# Single changes in a minibinder against a thioredoxin family protein

The target was a thioredoxin family protein from the TACK group.

Target sequence: MKAKKLIIVSADWDPLHKKLVKVAQKISAEYNLEIEELKEDWIFLTKYGEKDELGGADIPQIFLELKNGKIIHIMTKMPISEQGKIDEEKAIKILKEKIESILREKT

Starting minibinder, 81 residues: GLTIAEVIEAVREEVRAGRKLERIIIVVFTRAQQKEIHRLIKSDPEIRDAPILFFEAKPGFGGPKPSKGPKVRTIFAQRPN

Here is the predicted structure of the unmutated complex.
Amino acid sequence: MKAKKLIIVSADWDPLHKKLVKVAQKISAEYNLEIEELKEDWIFLTKYGEKDELGGADIPQIFLELKNGKIIHIMTKMPISEQGKIDEEKAIKILKEKIESILREKT
Amino acid sequence: GLTIAEVIEAVREEVRAGRKLERIIIVVFTRAQQKEIHRLIKSDPEIRDAPILFFEAKPGFGGPKPSKGPKVRTIFAQRPN
Repeated sequence: MKAKKLIIVSADWDPLHKKLVKVAQKISAEYNLEIEELKEDWIFLTKYGEKDELGGADIPQIFLELKNGKIIHIMTKMPISEQGKIDEEKAIKILKEKIESILREKT
Repeated sequence: GLTIAEVIEAVREEVRAGRKLERIIIVVFTRAQQKEIHRLIKSDPEIRDAPILFFEAKPGFGGPKPSKGPKVRTIFAQRPN
């Protein structure tokens, strides 16, 4: 099974937006994926996004679209280091592990 | 911004109007507001199936813009003091 693109649902006013796009660009380069950015696409977020137990959703979220058109959520927001800062290296690790797991288990 | 009671009445008005919205976005400023609004919606058979998405905004950051488009309605809860 092959992946086609990364889809990022975010907003220009969100402070995590640029950091997640930066990480996604590295993942895109490694896996030869397209990147699509959806700005304030609340309908997409409702349909495909991760929600908490009270029906709330956070942004940004990133998804993997497979070549068969299936869309799978892979991460919400970004991990935080012990120092309280955004951990871009851990985000890369999480995304790579999730993508590899999806591609290994989907046929 | 609306009190919790006013948010619930706004949701009820949208449901009664029959507009066939794809989504009602409720912008909250605390987890407590979200919990109570969620509880009240789910306890009311008239509105418990309304197409709700909660979004928690933070003071000092931007957030969703008000929307009155044909598919999406945004309702803002009252900021805490």

All the structures and binding effects described here were predicted by computer, and none was measured in a laboratory.

Mutant 1. The change G62→A, in a binder loop, made the modelled interaction weaker. Alanine added a methyl group and restricted a flexible backbone, but neither version of the binder could be placed reliably on the target, so no contacts explained the loss. The starting design stayed.

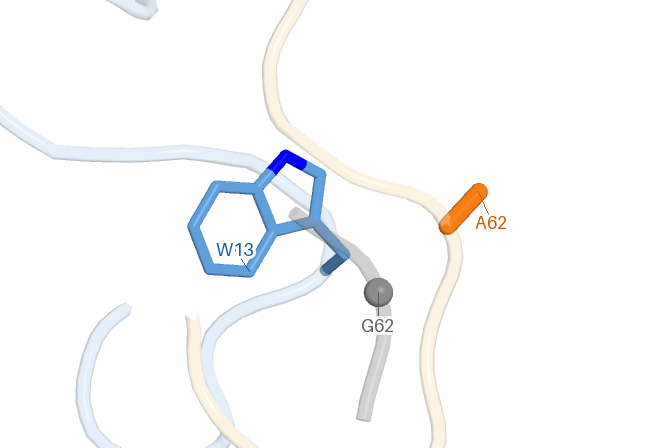
The binder change G62→A with target W13, showing the old side chain in gray, the new one in orange and the target's residue in blue. In every panel, a dashed line is a polar contact in that particular model; the text goes by what most predictions agree on, which may be fewer bonds.

Mutant 2. L53→A, in the binder's second strand, was predicted to be tolerated. The starting design had no dependable contacts for comparison, whereas the small alanine rested against target T46. That contact came with no overall advantage, and leucine was kept.

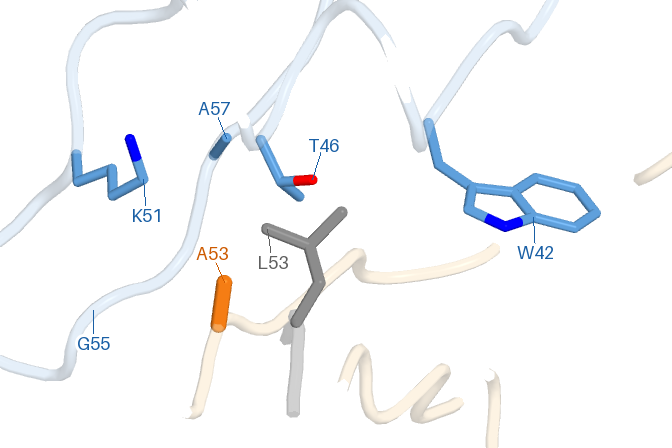
The binder change L53→A with target W42, T46, K51, G55 and A57.

Mutant 3. With P64→K in a binder loop, predicted affinity decreased. A rigid ring gave way to a long, flexible, positively charged side chain. The binder's position was uncertain both before and after, which left the cause open. The starting design remained the best so far.

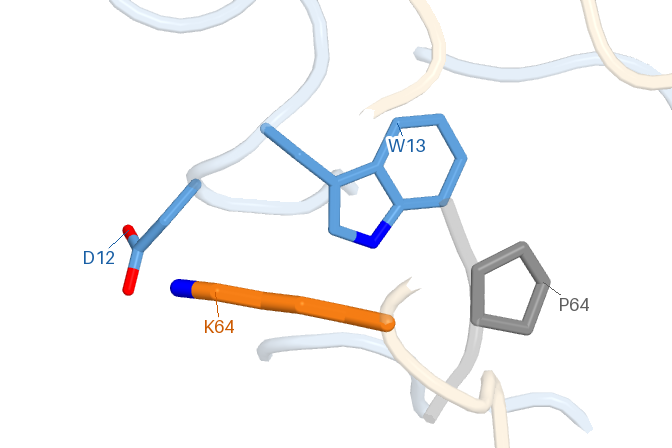
The binder change P64→K with target D12 and W13, the old binder laid onto the new pose.

Mutant 4. I25→L, in the binder's first strand, made the modelled interaction much stronger. With isoleucine the binder had no well-defined position; with leucine it did, and L25 lay against W42 in a target helix. The two side chains have the same size and are both hydrophobic, but leucine branches farther from the backbone, and that shape probably suited the tryptophan ring better. This became the best design so far, and L25 was carried forward.

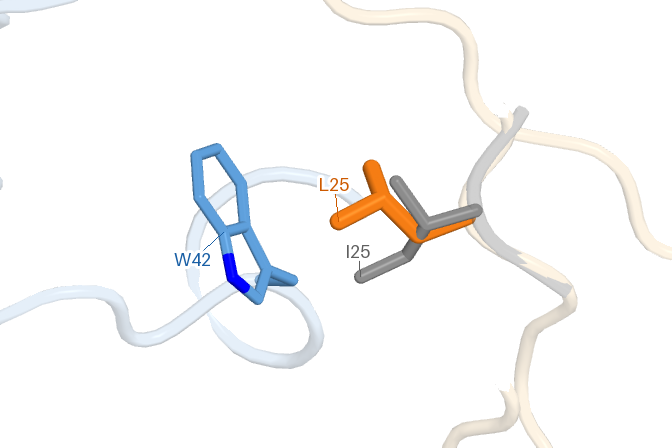
The binder change I25→L with target W42.

Mutant 5. In the binder's second helix, H38→M was predicted to be damaging. Histidine had packed against L54 in a target loop, while methionine only grazed target L54 and G55. Binder Q34 gained a hydrogen bond to the backbone of target L54, which did not make up the difference. The flat ring may have supported the leucine better than a flexible chain could. H38 was retained.

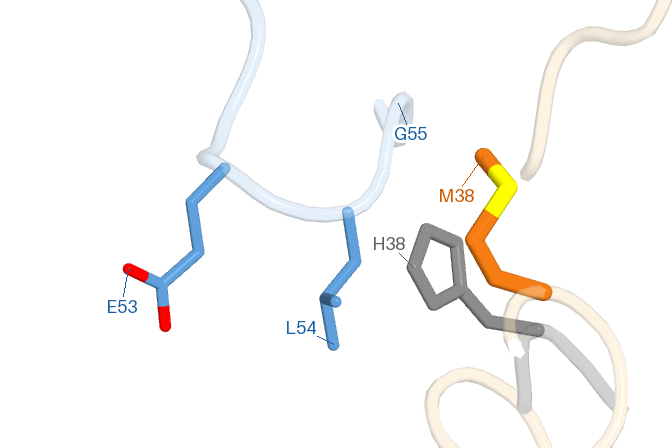
The binder change H38→M with target E53, L54 and G55.

Mutant 6. F55→Y, in the binder's second strand, left predicted affinity about where it was. Tyrosine nestled against target W13, W42 and I59, just as phenylalanine had. The aromatic ring seemed to be what this hydrophobic patch needed, with the added hydroxyl bringing no clear benefit or cost. The design kept F55.

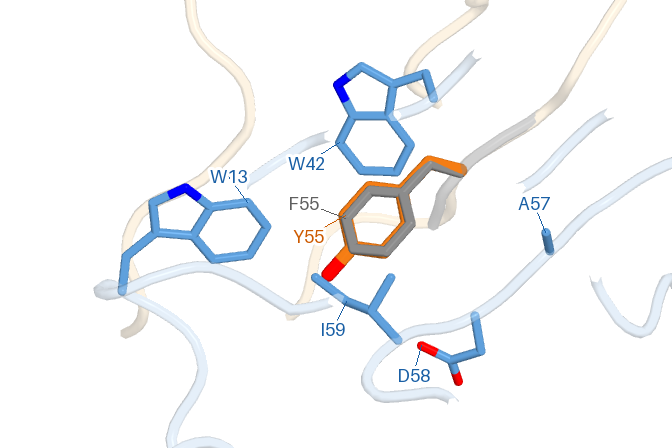
The binder change F55→Y with target W13, W42, A57, D58 and I59.

Mutant 7. After P64→M in the binder loop, the modelled interaction got weaker. Both side chains lay against target W13 and W42, and binder F61 gained contact with target W13. However, the backbone of binder G63 lost its hydrogen bond to that same tryptophan. Proline's stiffness may have held the loop in the shape needed for the bond, and P64 stayed.

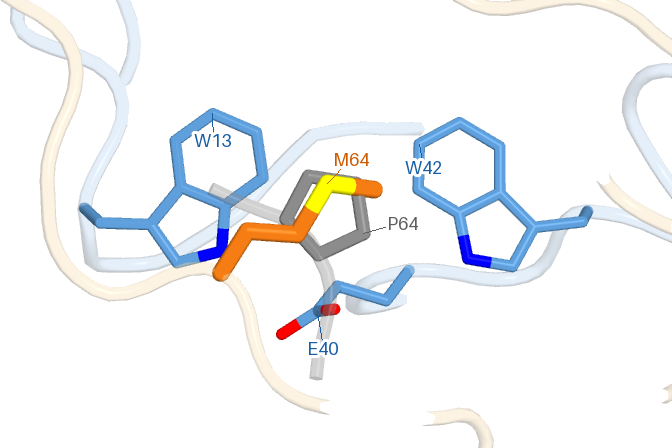
The binder change P64→M with target W13, E40 and W42.

Mutant 8. K65→L, one step along the binder loop, sharply decreased predicted affinity. The backbone of K65 had formed a hydrogen bond with target E40, which leucine hardly reached. Nearby, binder G63 lost its bond to target W13, binder P64 came off target W42, and binder F61 shifted from target P15 to W13. The size of the loss probably reflected this wider disturbance of the loop. The change was dropped.

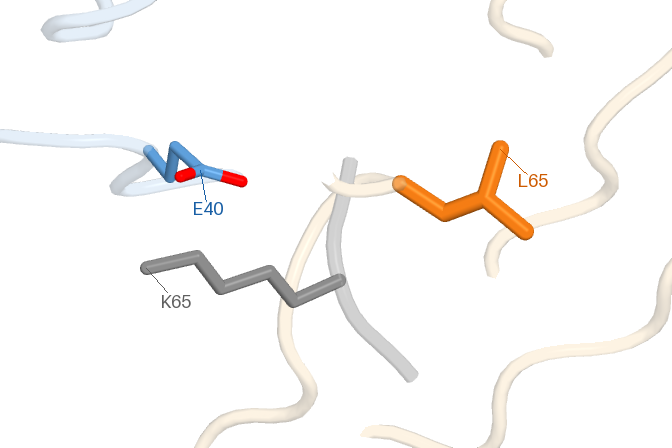
The binder change K65→L with target E40.

Mutant 9. The binder loop change K58→R was predicted to be tolerated. Lysine had made a salt bridge with target D58 while sitting near the like charge of target K77. Arginine kept both features and added a salt bridge to target D14 and a hydrogen bond to the backbone of target I59; binder L53 also met target A57. The extra contacts brought no net gain, perhaps because polar groups must give up water to pair with each other. K58 remained.

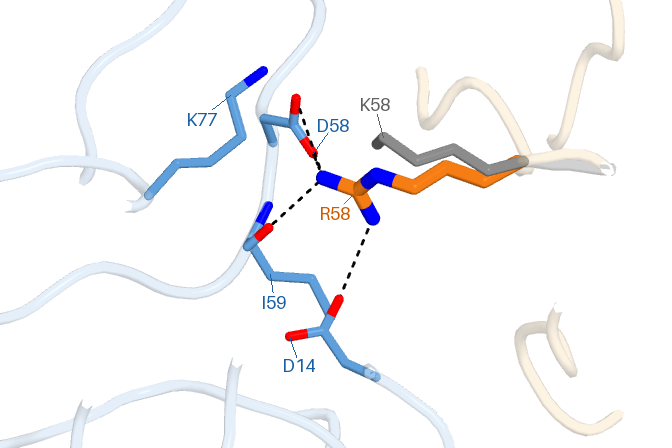
The binder change K58→R with target D14, D58, I59 and K77.

Mutant 10. With G62→V in the binder loop, the modelled interaction became weaker. Valine packed against target W13, which glycine had only brushed, but binder G63 lost its backbone hydrogen bond there, and binder F61 traded target P15 for W13. Since alanine had also been unfavorable at this position, the loop may have needed glycine's small size or backbone freedom. Glycine stayed.

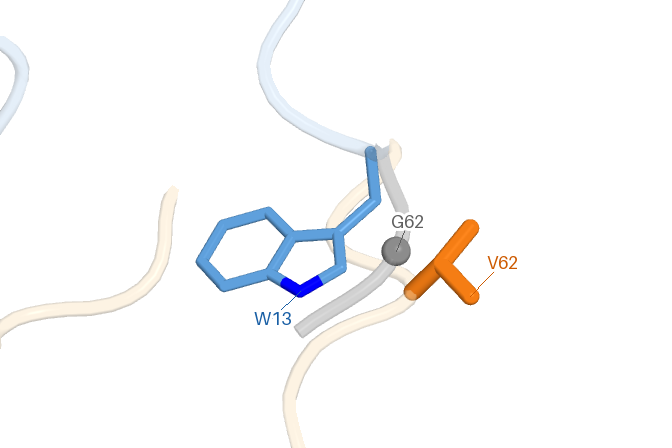
The binder change G62→V with target W13.

Mutant 11. F55→L, in the binder's second strand, was predicted to be severely damaging. Leucine still touched target W13 and W42 but no longer reached target I59. Binder K58 gained a salt bridge with target D14 and a hydrogen bond to the backbone of target I59, without rescuing the mutant. Together with the tolerated tyrosine, this suggested that the patch needed the breadth of an aromatic ring. F55 was kept.

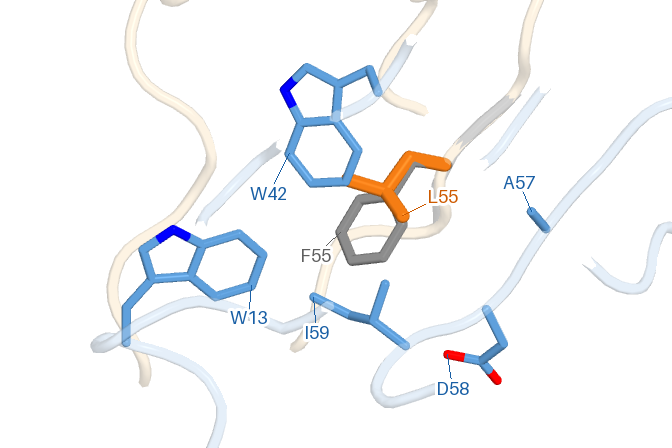
The binder change F55→L with target W13, W42, A57, D58 and I59.

Mutant 12. G69→N, in a binder loop, increased predicted affinity. Glycine had made no consistent contact with the target, and asparagine only skimmed I43 in the target helix. So light a touch did not readily explain the gain, although an effect on the loop's shape was possible. This mutant, carrying L25 and N69, became the best design so far.

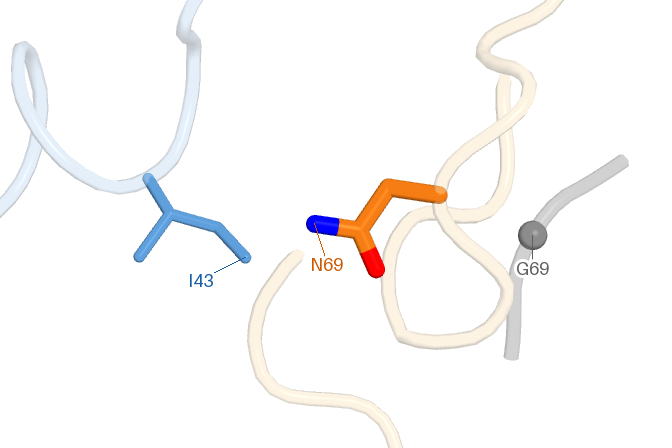
The binder change G69→N with target I43.

Mutant 13. L25→R, in the binder's first strand, made the modelled interaction far weaker. Leucine had rested on target W42, whereas with arginine the binder could no longer be positioned with confidence. A long, charged side chain was probably a poor match for this hydrophobic spot. The change was not carried forward.

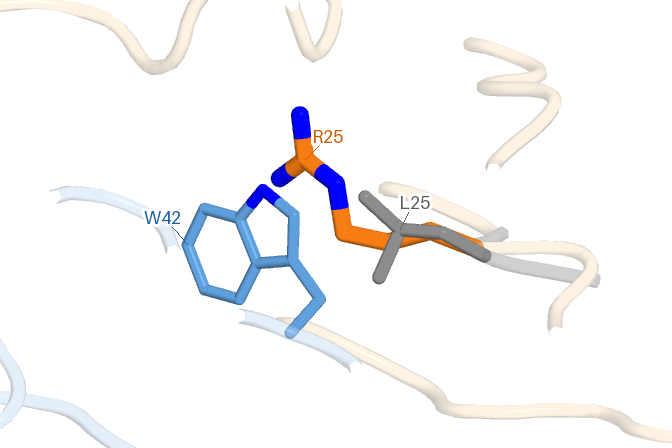
The binder change L25→R with target W42.

Mutant 14. At the same binder position, L25→F caused a large decrease in predicted affinity. Phenylalanine packed against target W42 as leucine had, so the contacts alone did not account for it. With isoleucine, arginine and phenylalanine all far behind leucine, the site appeared to demand a particular size and shape as well as hydrophobicity. L25 stayed.

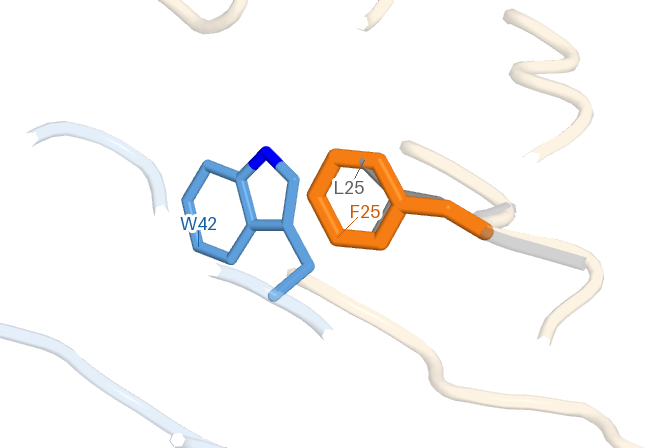
The binder change L25→F with target W42.

Mutant 15. Q34→F, in the binder's second helix, was predicted to be damaging. The ring kept glutamine's contact with target L54 and added target G56. Meanwhile, binder R31 lost its salt bridge with target E53, binder K35 came away from target L54, and the backbone hydrogen bond between binder F54 and target G55 disappeared. The bulky ring may have altered how this target loop sat on the binder. Glutamine was retained.

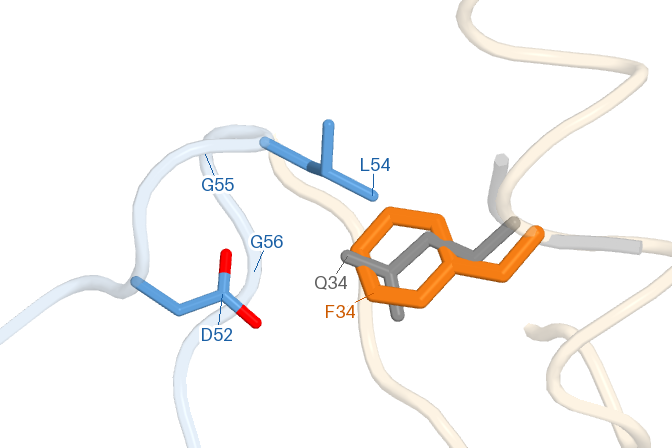
The binder change Q34→F with target D52, L54, G55 and G56.

Mutant 16. With Q34→A in that binder helix, the modelled interaction got weaker. Alanine scarcely reached target L54, against which glutamine had packed. Binder F54 lost both its backbone hydrogen bond and its packing with target G55, and binder K65 lost its backbone bond to target E40. Because a larger and a smaller replacement both cost the bond to target G55, glutamine's length and polarity probably helped seat that loop. Q34 stayed.

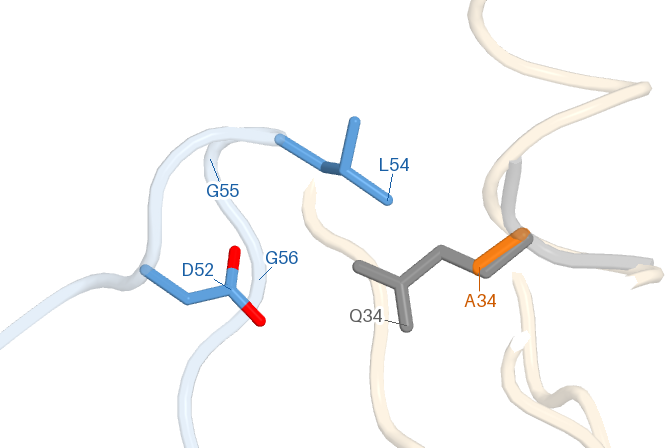
The binder change Q34→A with target D52, L54, G55 and G56.

Mutant 17. R23→V, in the binder's first strand, was predicted to be highly advantageous. Arginine had packed against target T46 and formed a hydrogen bond with it. Valine gave up that bond but covered both I43 and T46 of the target helix, suggesting that a compact, hydrophobic, strand-favoring residue suited this surface better. Binder K65 lost its backbone bond to target E40, so that bond was apparently dispensable. The change was kept.

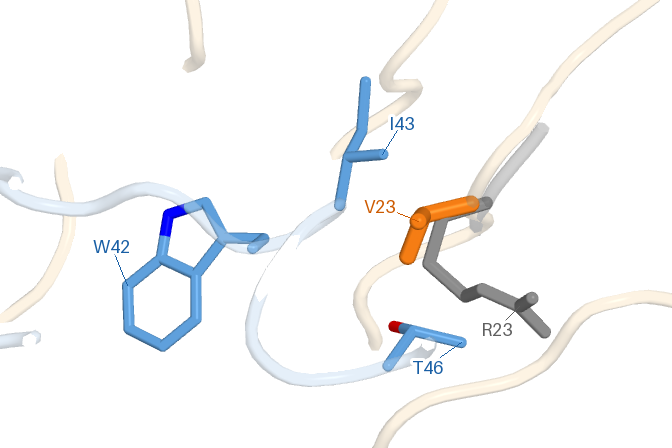
The binder change R23→V with target W42, I43 and T46.

Mutant 17 was the best design overall. It combined I25→L, G69→N and R23→V, had a confidently modelled interface, and far exceeded the starting design in predicted affinity.

Final sequence: GLTIAEVIEAVREEVRAGRKLEVILIVVFTRAQQKEIHRLIKSDPEIRDAPILFFEAKPGFGGPKPSKNPKVRTIFAQRPN

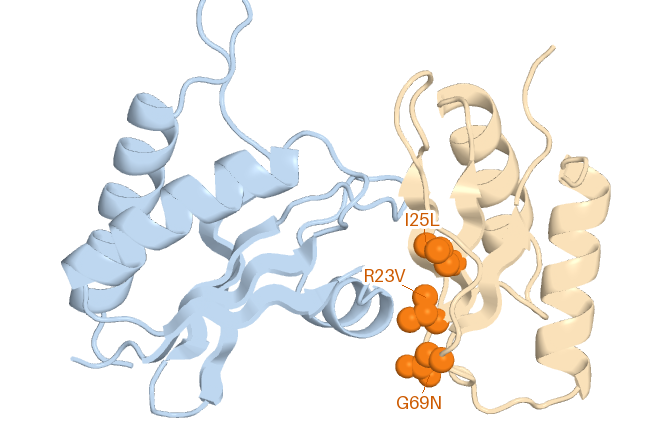
The whole final complex, with the target in pale blue, the binder in pale orange and the side chains that differ from the start as orange spheres.

What the predictions favored against this target was, above all, well-fitted hydrophobic packing around its tryptophans and the helix bearing W42. That meant leucine at binder position 25 against target W42, valine at 23 against target I43 and T46, and phenylalanine or tyrosine at 55 spanning target W13, W42 and I59. In the final model, binder E22 and V72 also lay against target I43, and binder L53 against target W42, L45 and K51. Asparagine was preferred to glycine at binder position 69, for reasons that remained unclear.

Around that core, the predictions favored keeping the loops seated. Binder Q34 and H38 flanked target L54 and outperformed the replacements tried. In the final model, binder Q34 also formed a hydrogen bond with target D52, binder R31 made salt bridges with target D52 and E53, and the backbone of binder F54 paired with target G55 and A57. The binder's own loop did best with G62, P64 and K65, which preserved the hydrogen bond from its G63 to target W13.

The binder changes that the predictions argued against were isoleucine, phenylalanine or arginine at 25, leucine at 55, alanine or phenylalanine at 34, methionine at 38, and the replacements tried at 62, 64 and 65. Extra contacts alone were a poor guide: a further salt bridge at binder position 58 left predicted affinity about the same, and new packing at 34 or 62, gained alongside the loss of backbone hydrogen bonds, came with a weaker modelled interaction.